The starting design is an antibody Fv modelled against an RNA-binding protein from a Flavobacteriaceae bacterium, where it sits on a largely helical surface. All structures here are computed, so every effect on binding is a prediction rather than a measurement.

Target: MSKRKFDIQKLSEVITEFSNQKQINPGLYNVRISEIWKNTMGKNILAYTEKVSLKKDKLYVKIKSSALKEELRFGESKITKLLNENIGSNSIKQIVFY

Starting design: VH: DVQLQESGPSLVKPSQTLSLTCSVTGDSFSRLFWSWIRKFPGNRLEYMGYVILSGNTFYNPSLKSRISITRDTSKNQYYLDLNSVTTEDTATYYCANTGLGYWGQGTLVTVSA VL: DIVLTQSPATLSVTPGNSVSLSCRASQSVGKNLHWYQQKSHESPRLLIKYASELQSGIPSRFSGSGSGTDFTLSINSVETEDFGMYFCQQRKSEPYTFGGGTKLEIK

Predicted complex (target, then binder):
């Protein structure tokens, strides 16, 4: 059992806890969605990410590179699927890059 | 400005593996989607697949696991391997970041005995 | 796979006239429909994104409209530099697909 398995278990616990917190504690919900973004998109995309917040079923992501923002818009359906897989539900219906 | 350039053989024999390299220059090393697209004789375009920066891939099912797209971030390159080619794989191959409208010049690969 | 059917296959036009090119999807793609131009011996060039958004650097004589399954690329006052192939692409559902193209040619 390696460091990699421990990291996978911690990610799974984060996703489960995220789903449970959605209805009860909105402030923590937004902190948790930021962690899902980090884990899904990786370090290089995170470096250009200024803000992540989920309002109802729309994810708002502020990206400080206009070039990356346009690329992310083109990949919205794939990104939405990846994020929802890591959340464990279909919580996100749309992503708005600004 | 970002520039993409395909490189690799222009002639490949049937049953061999077609291997192409896309070299990316400029200031876009943090791009998300790295795509391969091909244009057949007769002007039909096919989206072959992509690799994203995190390592996730998508491959067009029409290529039936013959395709592999990989990336070497230290070289600013990404690669196409297409196994077991036939003459029907003769096409112009483009590497692209289609969301930004960046395309390589394209390279014609002929599959012929 | 989502099939995109472009019509007409060939469109002959005198420079100065206006034209419309059609793209029809086999199922709804919302506004996730994009238009490319490809001239001989060149790579494709993105013209219109998300059905109606003009790409930076593209002349304003190009415009796009539609949503769902029916889309139109319009060129007001065609110039000689506009002749070539035009492709629509959907990015709603993988695999992303292209239409068969419309060739815009002189007269």
């Amino acid at each position: 059992m390696s460091k990699r398995k421990f990291d996978i278990q911690k990610l799974s616990e984060v996703i489960t806890e995220f789903s449970n917190q959605k209805q009860i504690n909105p402030g923590l919900y937004n902190v948790r969605i930021s962690e899902i973004w980090k884990n899904t998109m990786g370090k290089n995309i995170l470096a250009y990410t200024e803000k992540v917040s989920l309002k109802k079923d729309k994810l708002y992501v502020k990206i400080k590179s206009s070039a990356l923002k346009e690329e992310l818009r083109f990949g919205e359906s794939k990104i939405t699927k990846l994020l929802n897989e890591n959340i464990g539900s279909n919580s996100i219906k749309q992503i708005v890059f600004y | 400005d970002v520039q993409l350039q395909e490189s690799g053989p222009s002639l490949v024999k049937p049953s061999q593996t077609l291997s192409l390299t896309c070299s990316v220059t400029g200031d876009s090393f943090s791009r998300l989607f790295w795509s391969w697209i091909r244009k057949f004789p007769g002007n039909r375009l096919e989206y072959m697949g992509y690799v994203i920066l995190s390592g996730n891939t998508f491959y067009n099912p029409s290529l039936k696991s013959r395709i592999s797209i990989t990336r070497d971030t230290s070289k600013n390159q990404y690669y196409l391997d297409l196994n077991s080619v036939t003459t029907e794989d003769t096409a112009t191959y483009y590497c692209a970041n289609t969301g930004l409208g960046y395309w390589g010049q394209g390279t014609l690969v002929t599959v012929s005995a | 796979d989502i099939v995109l059917t472009q019509s007409p296959a060939t469109l002959s036009v005198t420079p100065g006239n206006s034209v419309s090119l059609s793209c029809r999807a086999s199922q709804s793609v919302g506004k996730n429909l994009h238009w490319y131009q490809q001239k001989s011996h060149e790579s494709p060039r993105l013209l219109i994104k998300y059905a109606s958004e003009l790409q930076s650097g593209i002349p304003s004589r190009f415009s796009g409209s539609g949503s769902g399954t029916d889309f139109t690329l319009s060129i007001n006052s065609v110039e000689t530099e506009d002749f070539g192939m035009y492709f629509c692409q959907q990015r709603k559902s993988e695999p992303y697909t292209f239409g068969g193209g419309t060739k815009l040619e002189i007269k």

Numbering runs sequentially along each chain, without an antibody scheme. Binder residues are marked heavy or light, and the rest belong to the target. Heavy Leu32, Phe33 and Asn97 hydrogen-bond to Glu71, and heavy Leu53 lies against Asn44 and Ile45. Light His34, Lys49 and Arg91 gather around Phe74, while light Lys49 and Glu53 form salt bridges with Glu70 and Arg73, respectively. Each variant is built on the incumbent, the best design so far, and compared with it.

Problem: Light Arg91, in CDR-L3, rests against Phe74. Does the R91T variant enhance predicted binding?

Solution: No, predicted binding is essentially unaltered, and the incumbent stays. Threonine still meets Phe74, and heavy Thr98 now does too. This contact apparently needs neither arginine's length nor its charge.

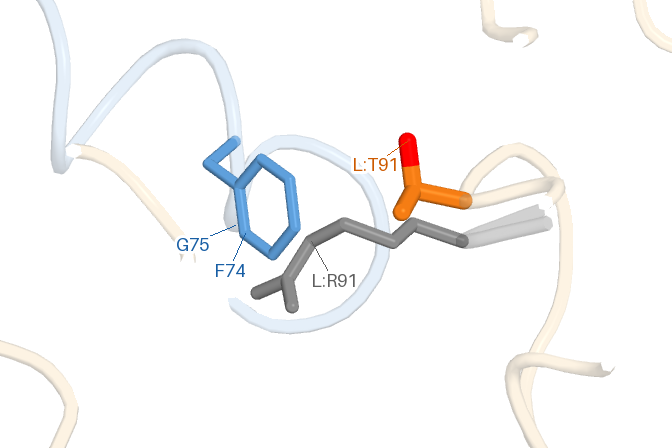
Light R91T near Phe74 and Gly75, with the old side chain gray, the new one orange and target residues blue. These views use one predicted model apiece and draw its polar contacts as dashes; the text follows the consensus of the predictions, so the two can differ.

Problem: Heavy Phe33, in CDR-H1, touches Glu71 and Gly75 and hydrogen-bonds to Glu71 through backbone. Is the F33R variant a weaker or stronger predicted partner?

Solution: Weaker, it appears, and it is dropped. The variant cannot be placed reliably. A flexible, charged chain may be a poor substitute for a flat ring against the helix.

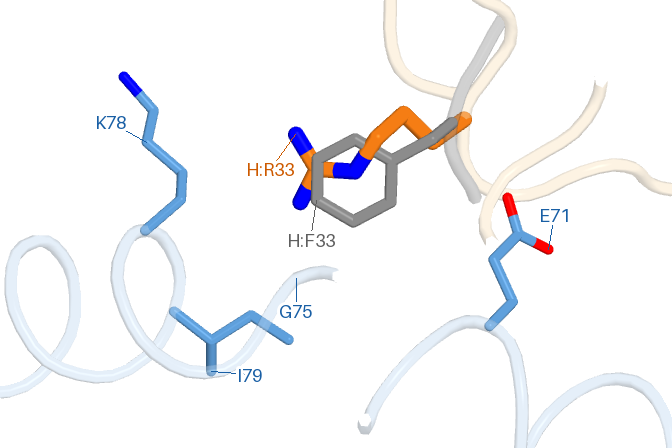
Heavy F33R laid onto the earlier pose, near Glu71, Gly75, Lys78 and Ile79.

Problem: Heavy Ser54, in CDR-H2, grazes Thr40 and Met41. Would S54E help or hurt the modelled interaction?

Solution: Help, and this variant becomes the incumbent. Glutamate only brushes Gly42, while the Met41 contact passes from heavy Leu32 to heavy Leu53. A negative charge may suit this lysine-rich target, but no new salt bridge explains the gain.

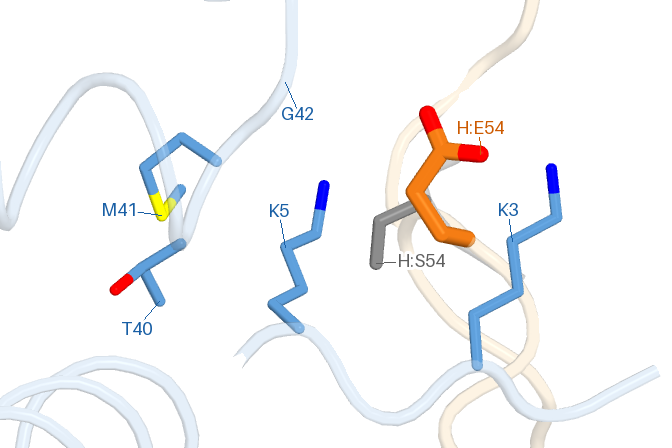
Heavy S54E with Lys3, Lys5, Thr40, Met41 and Gly42.

Problem: Heavy Phe33 covers Gly75, and heavy Ile52, in CDR-H2, leans on Lys78. Does combining F33R with I52R enhance predicted binding?

Solution: No, predicted binding falls sharply, and the pair is discarded. No dependable pose emerges. F33R is already unfavorable alone, and another positive charge near Lys78 may compound the problem.

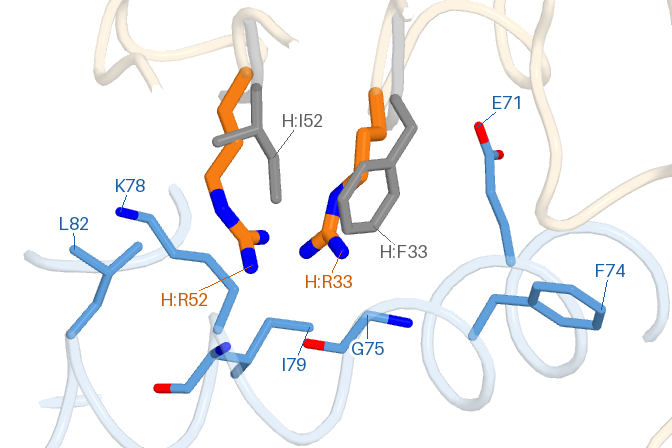
Heavy F33R and I52R laid onto the earlier pose, near Glu71, Phe74, Gly75 and Lys78.

Problem: Heavy Asn56, in CDR-H2, contacts Leu82. Is the N56V variant a weaker or stronger predicted partner?

Solution: Apparently neither, so the incumbent stands. Valine keeps the Leu82 contact, which suggests that the amide is dispensable when something of similar size replaces it.

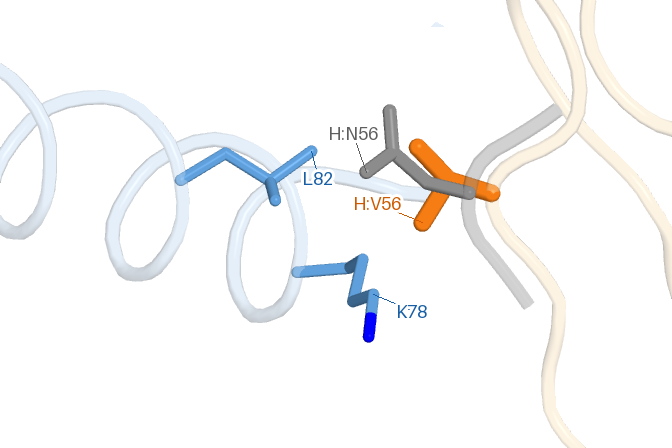
Heavy N56V beside Lys78 and Leu82.

Problem: Heavy Leu32, in CDR-H1, lies against Glu71 and Leu72, with a backbone hydrogen bond to Glu71. Would L32I help or hurt the modelled interaction?

Solution: Neither, really, and asking isoleucine to fill the same space leaves the incumbent in place. It keeps those contacts and adds Ile45. The two greasy isomers seem interchangeable here.

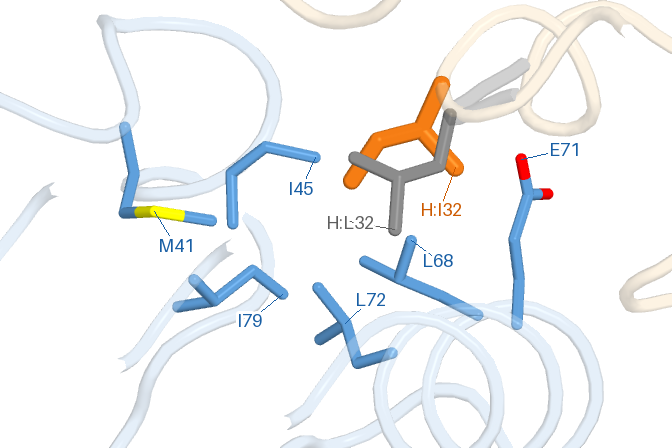
Heavy L32I among Met41, Ile45, Leu68, Glu71, Leu72 and Ile79.

Problem: Heavy Phe33 sits over Gly75. Does the F33L variant enhance predicted binding?

Solution: No, it reduces predicted binding and is set aside. Leucine touches Phe74 instead. Glycine leaves the helix backbone exposed, and a flat ring probably covers it better than a branched chain, so hydrophobicity alone seems insufficient.

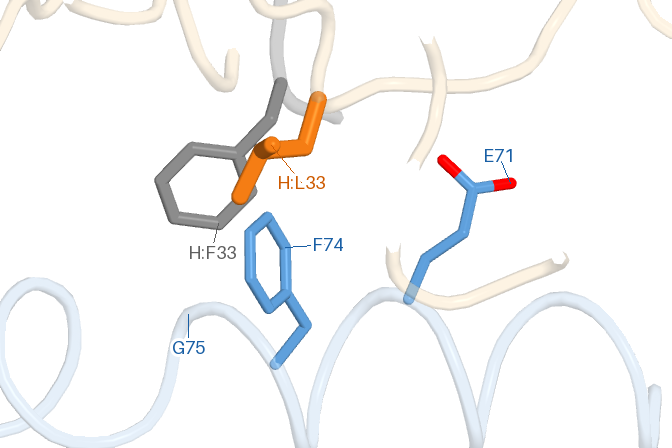
Heavy F33L with Glu71, Phe74 and Gly75.

Problem: Light Glu94, in CDR-L3, just reaches Lys78 and Lys81. Is the E94G variant a weaker or stronger predicted partner?

Solution: Weaker, it appears, so glutamate stays. The variant's placement is uncertain. Opposite charges attract even without close contact, and glycine may both forfeit that attraction and loosen the loop.

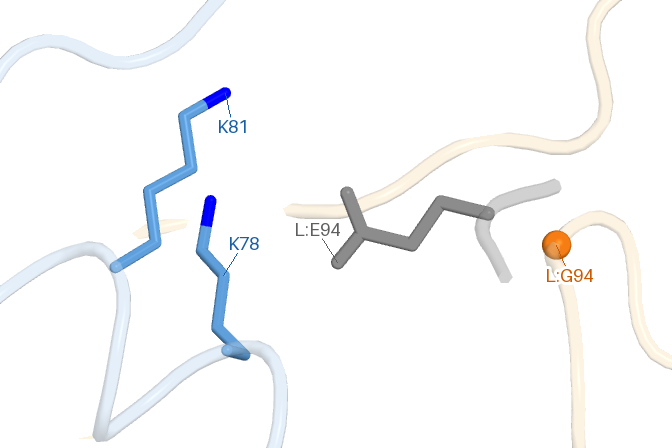
Light E94G near Lys78 and Lys81.

Problem: Light Tyr50, in CDR-L2, presses against Arg73 and Phe74 and hydrogen-bonds to their backbone. Would Y50F help or hurt the modelled interaction?

Solution: Help, and the replacement is carried forward. The ring keeps both neighbors without the hydrogen bonds, while heavy Tyr50 loses Lys78 and heavy Asn56 eases away from Leu82. The contacts do not explain the gain, though the hydroxyl may cost more to bury than its bonds repay.

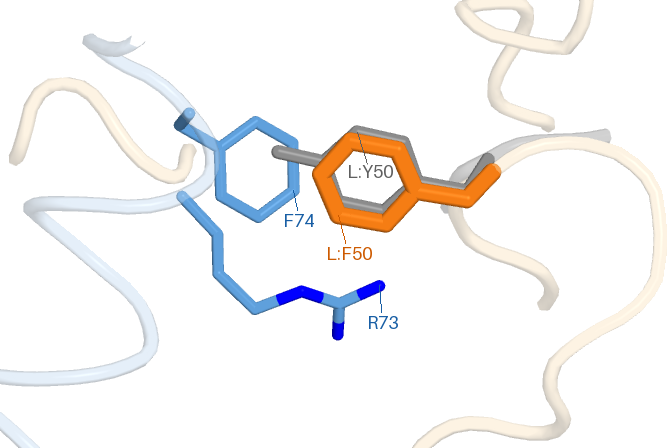
Light Y50F against Arg73 and Phe74.

Problem: Heavy Asn56 now only skims Leu82. Does the N56S variant enhance predicted binding?

Solution: No, it reduces predicted binding and is not kept. Serine faintly touches Lys78 and Leu82, and heavy Leu53 trades Met41 for Asn44. Since valine is tolerated, some bulk may matter, but such faint contacts leave the cause unclear.

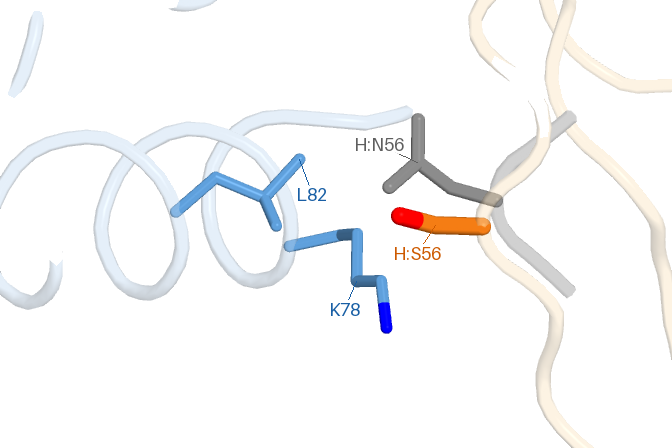
Heavy N56S near Lys78 and Leu82.

Problem: Heavy Thr98, in CDR-H3, hydrogen-bonds to Glu71, and light Arg91 contacts Phe74. Is a variant with heavy T98F and light R91Q a weaker or stronger predicted partner?

Solution: Stronger, it appears, and both replacements enter the incumbent. Heavy Phe98 spreads over Phe74 and Gly75 with a backbone hydrogen bond to Glu71, while light Gln91 retains Phe74. Added aromatic packing is a plausible reason, but neither replacement is tested alone.

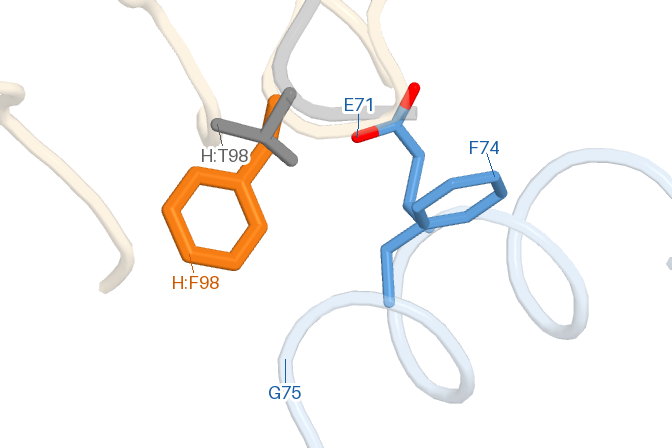
Heavy T98F with Glu71, Phe74 and Gly75.

Problem: Light Phe50 lies along Arg73 and Phe74. Would F50V help or hurt the modelled interaction?

Solution: Hurt, by a wide margin, so phenylalanine remains. Valine scarcely reaches Arg73 and misses Phe74, and heavy Glu54 loses its contact with Gly42. Spanning both target side chains probably takes a ring.

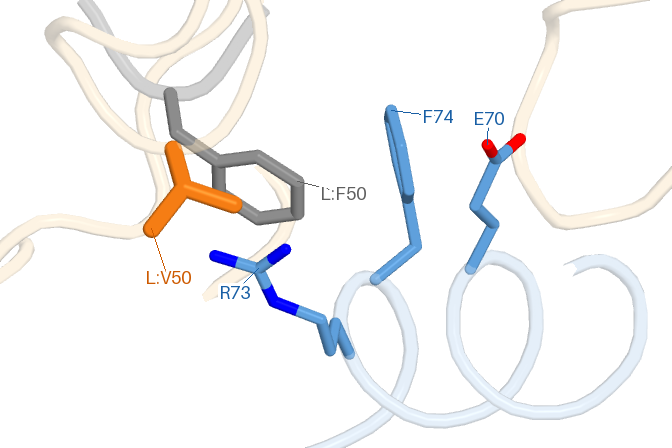
Light F50V near Glu70, Arg73 and Phe74.

Problem: Heavy Ile52 grazes Lys78, and light Phe50 meets Arg73 and Phe74. Does combining heavy I52V with light F50Y enhance predicted binding?

Solution: No, predicted binding drops steeply, and neither is kept. Valine makes no lasting target contact, tyrosine restores the hydrogen bonds to the backbone of Arg73 and Phe74, and light Lys49 gains Phe74. The earlier preference for phenylalanine suggests that the hydroxyl contributes to the loss, but valine's share is unknown.

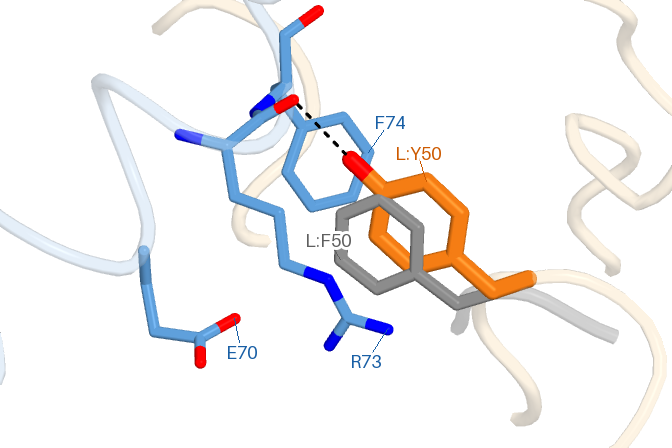
Light F50Y beside Glu70, Arg73 and Phe74.

Problem: Heavy Phe33 now nestles among Ile45, Leu68, Glu71 and Leu72, while light His34, in CDR-L1, touches Phe74. Is a variant with heavy F33Y and light H34L a weaker or stronger predicted partner?

Solution: Much weaker, it appears, and the incumbent holds. Light Leu34 keeps Phe74, but heavy Tyr33 lies over Gly75 instead. Heavy Ile52 gains Lys78 and light Lys49 gains Phe74, yet heavy Leu53 loses Ile45, and heavy Phe98 and Gly99 lose their backbone bonds to Glu71. The hydroxyl may fit poorly in the mostly nonpolar hollow, although the two replacements cannot be separated.

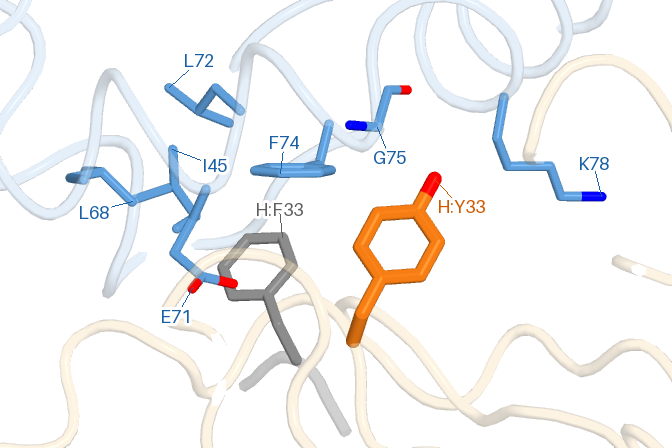
Heavy F33Y with Ile45, Leu68, Glu71, Leu72 and Gly75.

Problem: Heavy Gly101, in CDR-H3, has no persistent contact with the target. Would G101A help or hurt the modelled interaction?

Solution: Neither, really, and glycine stays. Alanine also remains clear of the target, so its methyl group is probably just tolerated. Heavy Phe98 loses its backbone bond to Glu71 without evident cost.

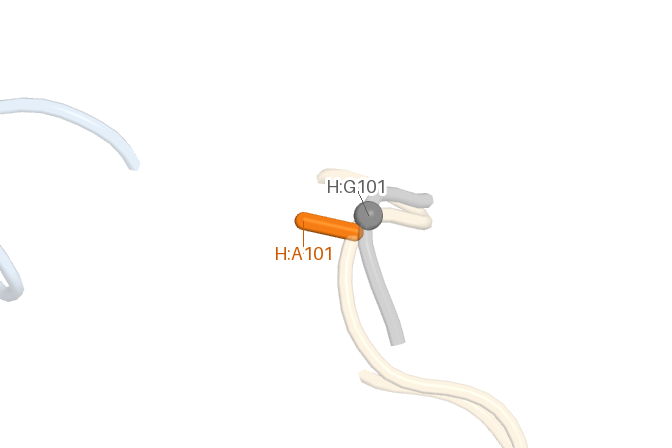
Heavy G101A, with no target residue close enough to draw.

Problem: Light His34 and Gln91 both border Phe74. Does combining H34M with Q91D enhance predicted binding?

Solution: No, it greatly reduces predicted binding, and both are dropped. Each new residue still touches Phe74, but light Lys92 loses a backbone hydrogen bond to Ser77. Burying aspartate beside a nonpolar ring may be costly, as may losing histidine, and this pair cannot distinguish the two.

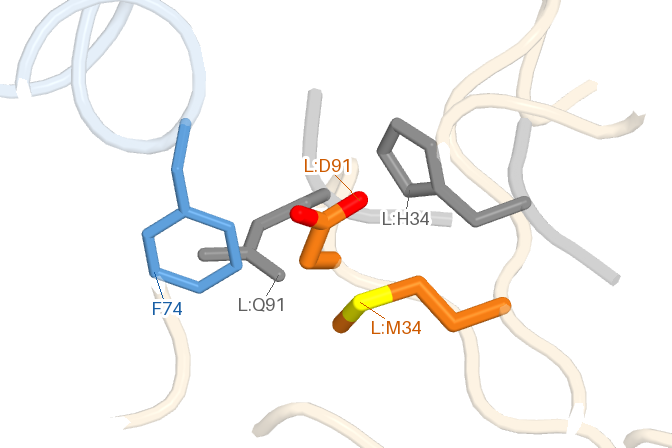
Light H34M and Q91D around Phe74.

Problem: Heavy Ile52 makes only glancing contact with Lys78. Is the I52T variant a weaker or stronger predicted partner?

Solution: Stronger, it appears, and it becomes the incumbent. Threonine has no stable target contact, but the pose shifts. Heavy Arg31 gains Tyr48 and heavy Leu32 gains Ala67 and Glu71, while heavy Phe29 leaves Tyr48, Ser65 and Ala67. The benefit is probably indirect, perhaps from a small polar residue letting the loops settle differently.

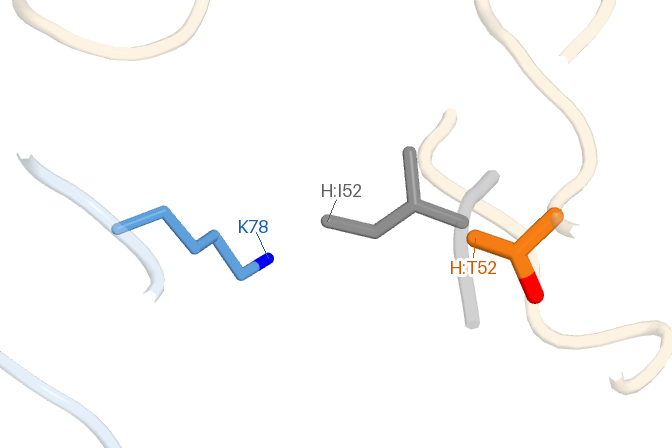
Heavy I52T near Lys78.

This last incumbent is the best design overall. It carries heavy I52T, S54E and T98F with light Y50F and R91Q, has a confidently modelled interface, and is predicted to bind far better than the start.

Final design: VH: DVQLQESGPSLVKPSQTLSLTCSVTGDSFSRLFWSWIRKFPGNRLEYMGYVTLEGNTFYNPSLKSRISITRDTSKNQYYLDLNSVTTEDTATYYCANFGLGYWGQGTLVTVSA VL: DIVLTQSPATLSVTPGNSVSLSCRASQSVGKNLHWYQQKSHESPRLLIKFASELQSGIPSRFSGSGSGTDFTLSINSVETEDFGMYFCQQQKSEPYTFGGGTKLEIK

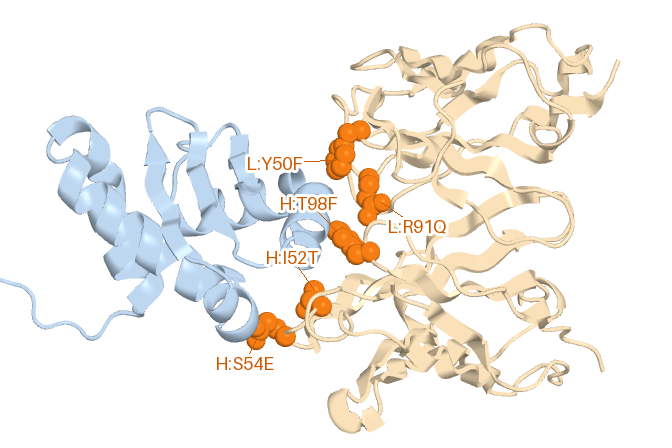
The final complex, with the target pale blue, the binder pale orange and side chains that differ from the start as orange spheres.

The predictions favor a binder that holds Glu71 with hydrogen bonds and surrounds Phe74 with close packing. Heavy Phe33, Asn97, Phe98 and Gly99 bond to Glu71, mostly through backbone. Phe74 is enclosed by heavy Phe98 and light His34, Lys49, Phe50 and Gln91. Phenylalanine is the preferred side chain at heavy 33 and light 50, and it is favored at heavy 98 in company with light Gln91. Heavy 32 accepts leucine or isoleucine.

Around this core, the models favor complementary charges, with light Lys49 facing Glu70, light Glu53 facing Arg73 and light Glu94 facing Lys78. They also favor threonine at heavy 52 and glutamate at heavy 54, which in the final pose hydrogen-bonds to Asn44 while heavy Leu53 covers Ile45 and Leu68.

The predictions disfavor arginine or leucine at heavy 33, valine or tyrosine at light 50, glycine at light 94 and serine at heavy 56. Tyrosine at heavy 33, arginine or valine at heavy 52, aspartate at light 91 and replacements of light His34 also call for caution, though each fares badly only as part of a pair and is never tested alone.